# Side-chain replacements in a minibinder against a bacterial cupin

The target was a bacterial cupin type-2 domain-containing protein: MKNLFDKKNIDWSKEISEILATGSNVRVERIVSTGQSSPKDFWYDQEEFEWVCVIQGEGIIDWADGARRTLKVGDWVLISPHEKHRVSSTTKEPPCIWLAFFWKE

The starting design was a helical minibinder of 73 residues: SSSEAVESFLRHAEENMELFAEVIAESSDEALERLAEIASSLGGEEIAEFFARLAELAREKRERKRREEEGSS

Here is the predicted structure of the unmutated complex.
Amino acid sequence: MKNLFDKKNIDWSKEISEILATGSNVRVERIVSTGQSSPKDFWYDQEEFEWVCVIQGEGIIDWADGARRTLKVGDWVLISPHEKHRVSSTTKEPPCIWLAFFWKE
Amino acid sequence: SSSEAVESFLRHAEENMELFAEVIAESSDEALERLAEIASSLGGEEIAEFFARLAELAREKRERKRREEEGSS
């Protein structure tokens, strides 16, 4: 049985990503951060669309155009392909858990 | 580009709603309640409506599982 709040897959030294489900051109991931953030000057530039929601803790996403969103439990964003973004902060206690839905057109 | 993302999300999320609801339904009542709260607080946009339908579907799946565990055996 899968559980979005399952603490057994938490690594306090690094971010852990787990694929929960896959479909045609889609996947659902559970991502657990324990205070990790993107390296300085690193920007994700991904091929997929992404819907991502914080379901535990808090996280901050920055966009290259200067936009910033602080995401608390229940907050989400949509990210388009090649939309440069990074995670500037995540909570450590409690761990920040993300639920992400990735897809391609 | 952001309107494109919304349209693309709705198309693909709607097509995979059962998959998404199944993932959510297997977690916890707490997760379902939080999704329902998000949907109700976001206003009357198509994305908010999708999340309301998703939360309802996930809750129904949880309730069906609960009844089957309790009443059928």

The site comprised strands bearing target F49, W51, C53, I55, W76, L78, F101 and W103, together with the loop from M1 to F5. The binder's first helix lay across the surface around F101 and W103, its second reached F5 and G74, and its third met W51 and W76. Structures and outcomes alike were computed, and no binding was measured. Each candidate was made from the running best and compared with it.

## F to V at position 9

Binder F9, in the first helix, rested against target W51, L78, F101 and W103. Its replacement by valine was predicted to be very harmful. No reliable pose emerged, probably because valine is too short to fill the space among these large hydrophobic side chains.

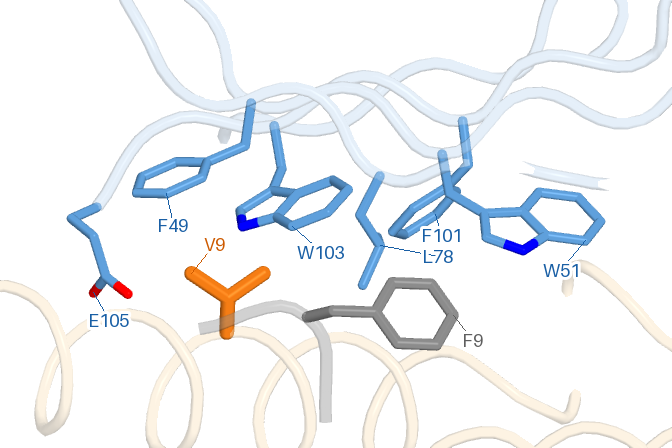
F to V at position 9, overlaid near target W51, L78, F101 and W103, with the old side chain gray, the new one orange and target residues blue. Only one of the repeated predictions is pictured each time, with dashes for its possible hydrogen bonds; the discussion ignores those that don't recur across predictions.

## E to R at position 26, L to E at 42 and F to Y at 51

Binder E26 grazed target M1 and K2, L42 lay against W76, and F51 met the target's W51. Together, the replacements were predicted to be harmful, and the binder could not be placed with confidence. A charge at 42 or a hydroxyl at 51 may have suited the hydrophobic surface poorly, but neither was tested alone.

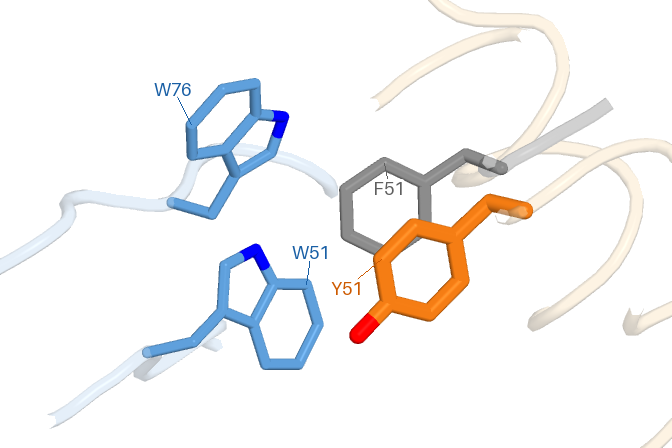
F to Y at binder position 51, with target W51 and W76.

## E to G at position 26

This candidate changed only E26, at the end of the first helix, which brushed target M1 and K2. Glycine was predicted to be harmless but brought no gain, so it was not kept. It lightly touched the same residues and N3, suggesting that the glutamate side chain had contributed little.

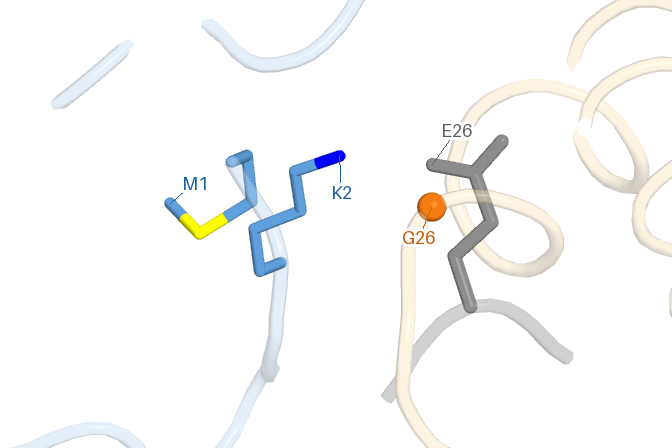
E to G at position 26, beside target M1 and K2.

## H to K at position 12 and L to I at 32

Binder H12 contacted target W103 and E105 and hydrogen-bonded to the K104 backbone, while L32 had no lasting target contact. The pair was predicted to be harmless, leaving the running best unchanged. K12 retained the hydrogen bond and lay against V26 and W103, so lysine apparently could stand in for histidine. I32 stayed off the interface, and binder S27 gained a hydrogen bond to the target K2 backbone.

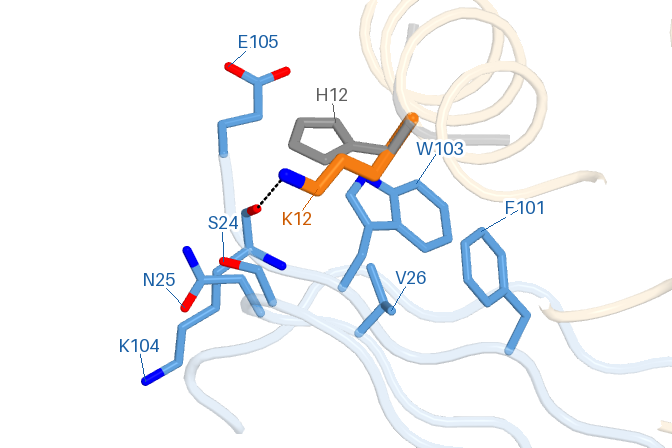
H to K at position 12, with target V26, W103, K104 and E105.

## A to T at position 31

In the second helix, A31 sat against target F5. Threonine was predicted to be neutral and was not carried forward. It touched L4 and F5 and formed a hydrogen bond to N3, yet these added contacts brought no evident benefit.

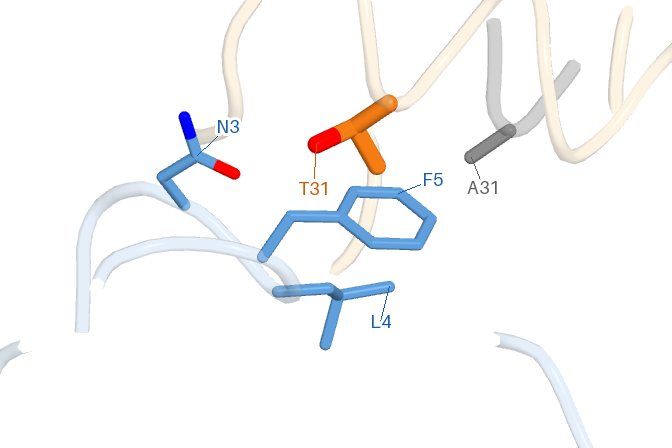
T in place of A at position 31, near target N3, L4 and F5.

## L to F at position 42

Binder L42, in the loop before the third helix, leaned on target W76. Phenylalanine was predicted to be helpful, and this candidate became the running best. F42 kept W76 and also reached W51, C53 and G74, while binder H12 gained contact with F101. The broad ring probably covered a hydrophobic patch that leucine had only partly occupied.

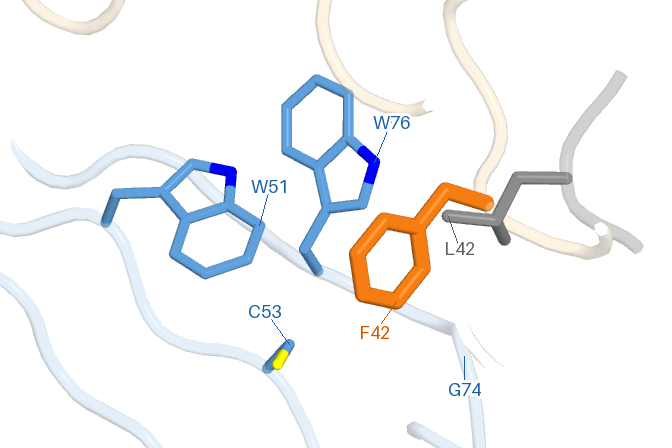
L to F at position 42, overlaid among target W51, C53, G74 and W76.

## F to A at position 20

Binder F20 extended from the first helix to target V28 and F101. The change to alanine was predicted to be severely harmful, and no dependable pose remained. Removing the ring presumably left a gap that a methyl group could not fill.

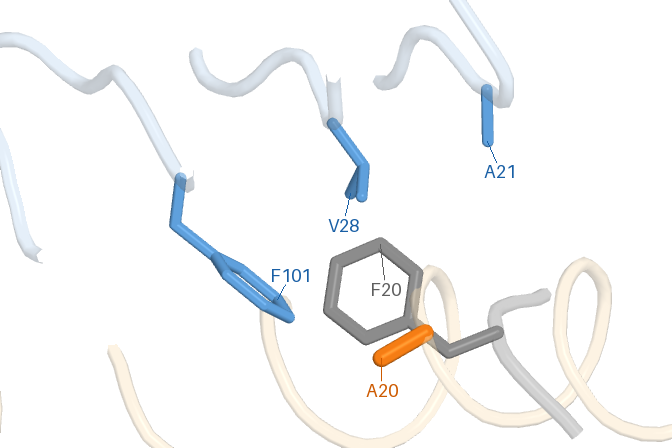
F to A at position 20, with target A21, V28 and F101.

## S to K at position 8, H to W at 12 and A to I at 13

Binder S8 hydrogen-bonded to target W103 and E105, H12 touched both of these and F101, and A13 also met F101. The combination was predicted to be very harmful, leaving the binding position uncertain. Enlarging all three side chains may have crowded this face of the helix, although no single replacement could be blamed.

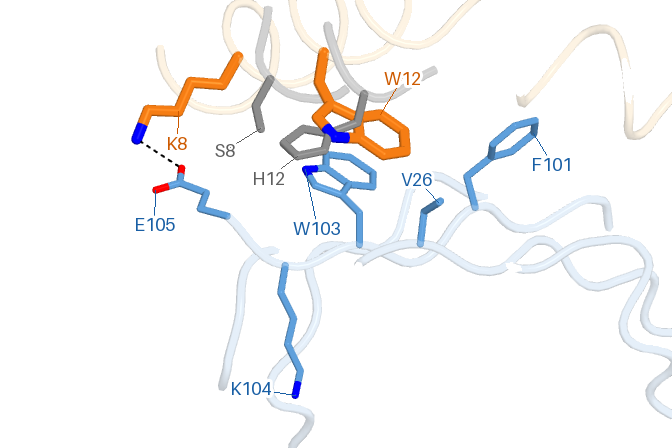
H to W at position 12 and S to K at 8, near target F101, W103 and E105.

## A to D at position 13 and L to R at 19

Binder A13 lay against target F101, and L19 against A21 and T22. These replacements were predicted to be harmful. The binder adopted a different pose, with D13 at M1 and R19 at F5. Charges on a largely nonpolar contact face may have disfavored the earlier arrangement.

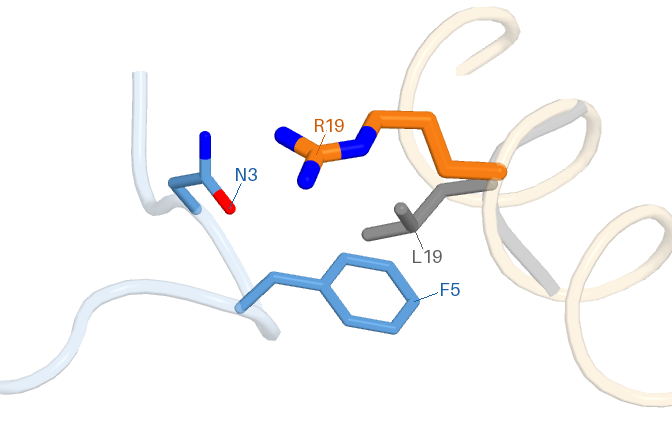
L to R at position 19, overlaid near target N3 and F5.

## S to Q at position 27 and S to T at 28

In the loop after the first helix, S27 only skimmed target K2, N3 and L4, and S28 brushed N3. The pair was predicted to be very helpful, and both replacements entered the running best.

Q27 rested against K2 and L4 and hydrogen-bonded to the L4 backbone, while binder T28 and E26 each made backbone-to-backbone hydrogen bonds with K2. Binder A31 also reached N3 and R34 hydrogen-bonded to Q56, though I47 lost target W51. Together, the replacements seem to have secured the target's N-terminal segment, with glutamine reaching farther than serine and threonine perhaps steadying the loop.

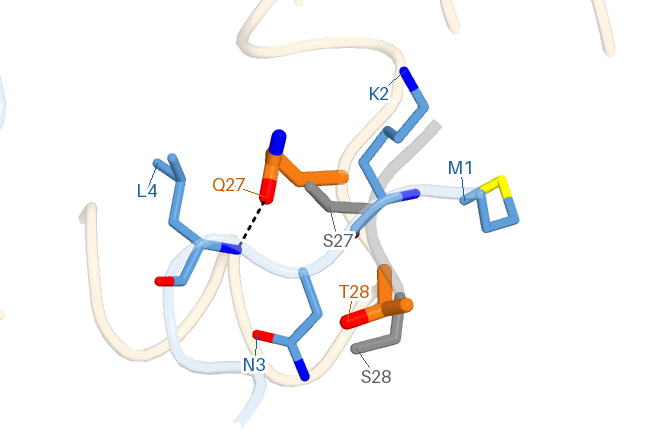
S to Q at position 27 and S to T at 28, alongside target M1 to L4.

## F to H at position 51

Binder F51, in the third helix, lay against the target's W51. Histidine was predicted to be harmful. It still touched the tryptophan, but binder H12 lost contact with F101. The smaller, more polar ring was probably a poorer partner for the indole.

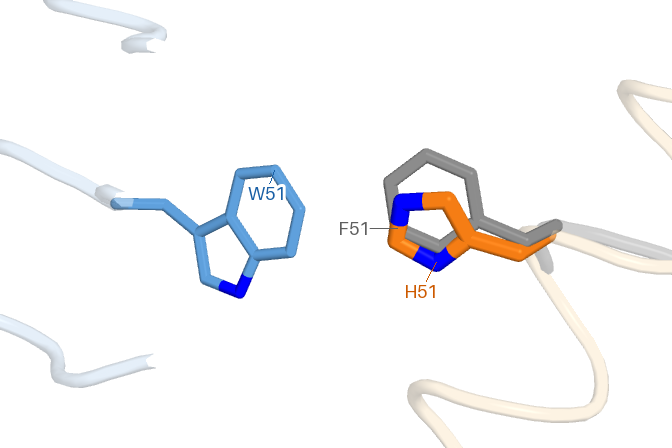
F to H at binder position 51, facing target W51.

## H to A at position 12, E to K at 46 and R to H at 62

Binder H12 contacted target F101, W103 and E105. In the third helix, E46 had no persistent target contact and R62 grazed M1. This set was predicted to be helpful and was carried forward in full. A12 kept F101 and W103, neither K46 nor H62 steadily touched the target, and binder L35 gained I55. Alanine, which favors helices, may have allowed a closer fit, but its effect was not separated from the other replacements.

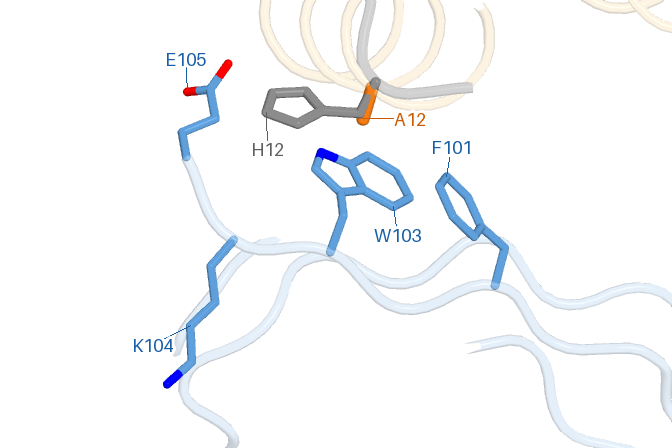
H to A at position 12, with target F101, W103, K104 and E105.

## S to Q at position 2

Binder S2, near the start of the chain, had no regular contact with the target. Glutamine was predicted to be harmless, and the running best stood. Q2 likewise stayed clear, which probably explains the lack of effect.

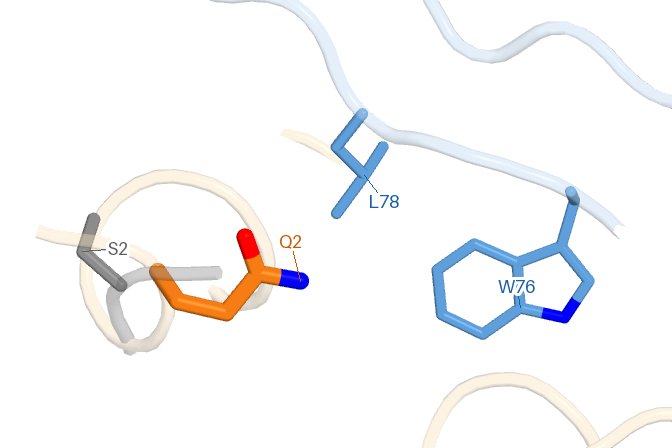
S to Q at position 2, with target W76 and L78.

## A to V at position 12, A to L at 31 and F to V at 42

Binder A12 touched target F101 and W103, A31 touched N3 and F5, and F42 covered W51, C53, G74 and W76. The predicted effect of these replacements was strongly harmful. The pose shifted, with V12 retaining only W103, L31 moving to I55 and V42 losing steady contact. Binder A5 and V6 left L78 and F9 left F101, although V23 and T28 found new partners. Loss of the ring at 42 was a plausible cause, but the larger side chains at 12 and 31 may have contributed.

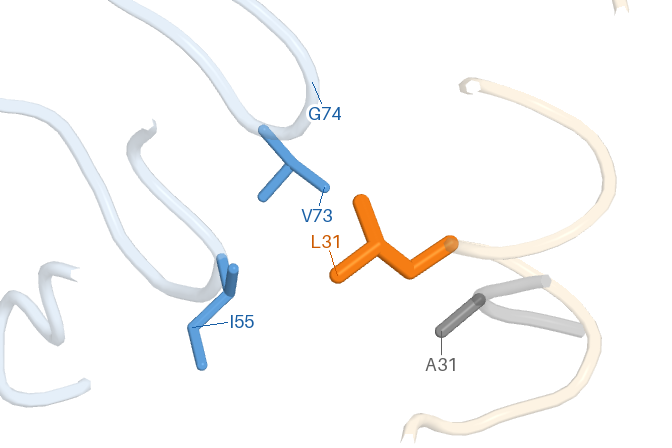
A to L at position 31, overlaid near target I55, V73 and G74.

## F to I at position 9 and T to A at 28

Binder F9 sat among target W51, L78, F101 and W103, and T28 shared a backbone hydrogen bond with K2. This candidate's replacements were predicted to be very harmful, and no trustworthy pose was found. Isoleucine, like valine, branches close to the backbone and may have fitted poorly, though a contribution from A28 could not be excluded.

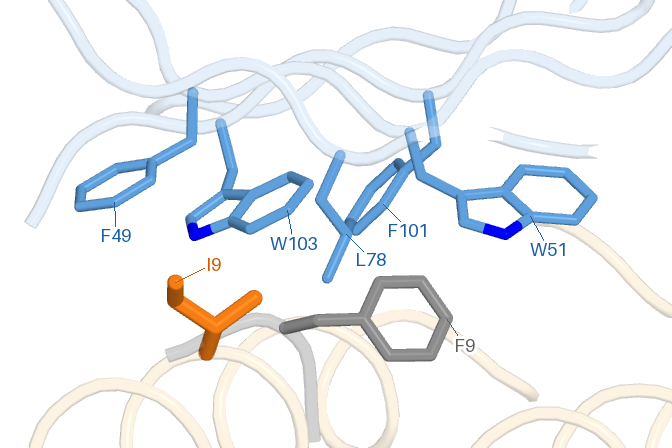
F to I at position 9, overlaid among target W51, L78, F101 and W103.

## F to L at position 9

Here F9 alone was changed, within the same cluster of target W51, L78, F101 and W103. Leucine was predicted to be harmful, though less so than valine had been. L9 kept all these partners, while binder L35 lost I55. Leucine apparently reached far enough to preserve the pose but filled the space less well than an aromatic ring.

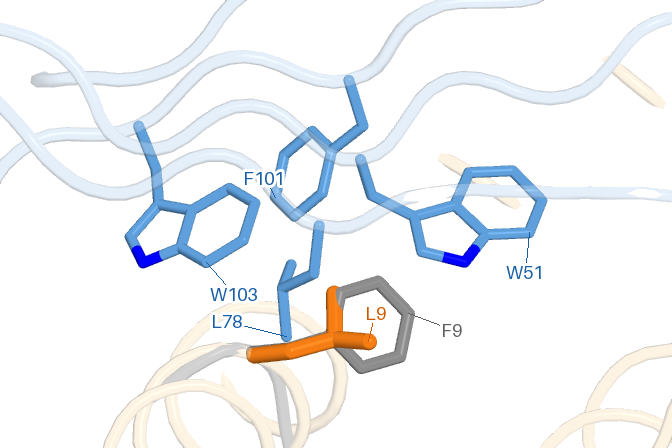
F to L at position 9, with target W51, L78, F101 and W103.

## Q to S at position 27, G to W at 43 and I to W at 47

Binder Q27 hydrogen-bonded to the backbone of target M1 and L4. The G43 backbone hydrogen-bonded to W76, which I47 also touched. In combination, the replacements were predicted to be highly harmful. S27 merely brushed M1, K2 and L4, W43 had no stable contact, and W47 remained on W76. Binder L35 lost I55, and F51 lost target W51. Both the missing hydrogen bonds and the added bulk could have been responsible.

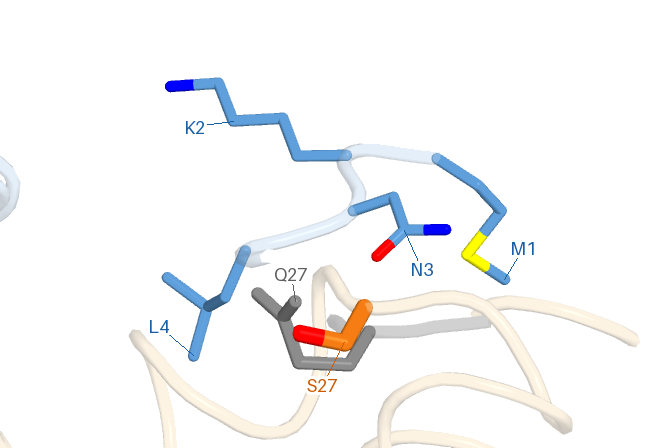
Q to S at position 27, beside target M1 to L4.

## Q to E at position 27

Binder Q27 lay against target L4, with hydrogen bonds to the M1 and L4 backbone. Glutamate, similar in shape but charged, was predicted to be harmful. E27 touched K2, N3 and L4 and kept the L4 hydrogen bond, but lost the one to M1. Unlike an amide, its carboxylate cannot donate a hydrogen bond, which may explain the difference.

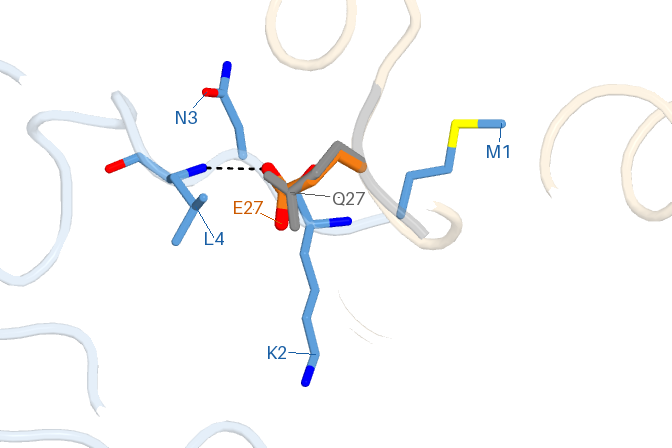
Q to E at position 27, next to target M1 to L4.

## The resulting design and what the target favored

The best design overall carried A12, Q27, T28, F42, K46 and H62 as its replacements: SSSEAVESFLRAAEENMELFAEVIAEQTDEALERLAEIASSFGGEKIAEFFARLAELAREKHERKRREEEGSS

It was predicted to be far better than the starting design, and its interface was modelled with confidence.

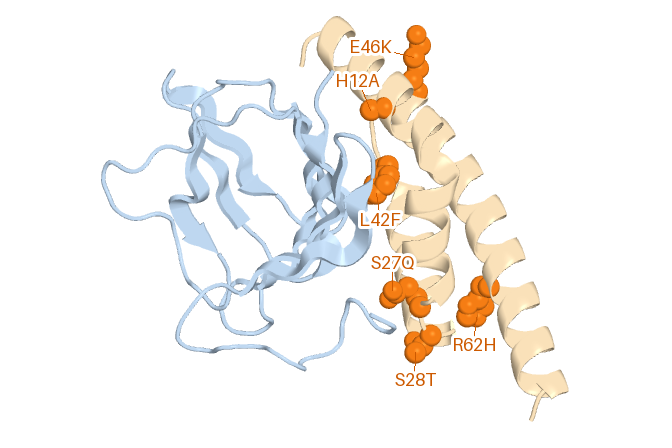
The final complex, with the target pale blue, the binder pale orange and side chains that differ from the start as orange spheres.

The predictions favored phenylalanine at the binder's main hydrophobic contacts: position 9 among target W51, L78, F101 and W103, position 20 against V28 and F101, position 42 across W51, C53, G74 and W76, and position 51 against W51. They also favored Q27 with T28, offering an amide and backbone hydrogen bonds to the target's N-terminal segment. Binder S8, R11 and G43 supplied further polar contacts, with target W103, E105 and W76, and L35 and I38 covered F5 and I55. Alanine suited position 12, although lysine was tolerated, and positions 2 and 26 accepted the single replacements tried.

The predictions argued against shrinking the phenylalanines, making position 51 more polar or placing glutamate at 27. Less certainly, because the evidence came from combined replacements, they discouraged charges at 13, 19 and 42 and added bulk around positions 8, 12, 13, 43 and 47.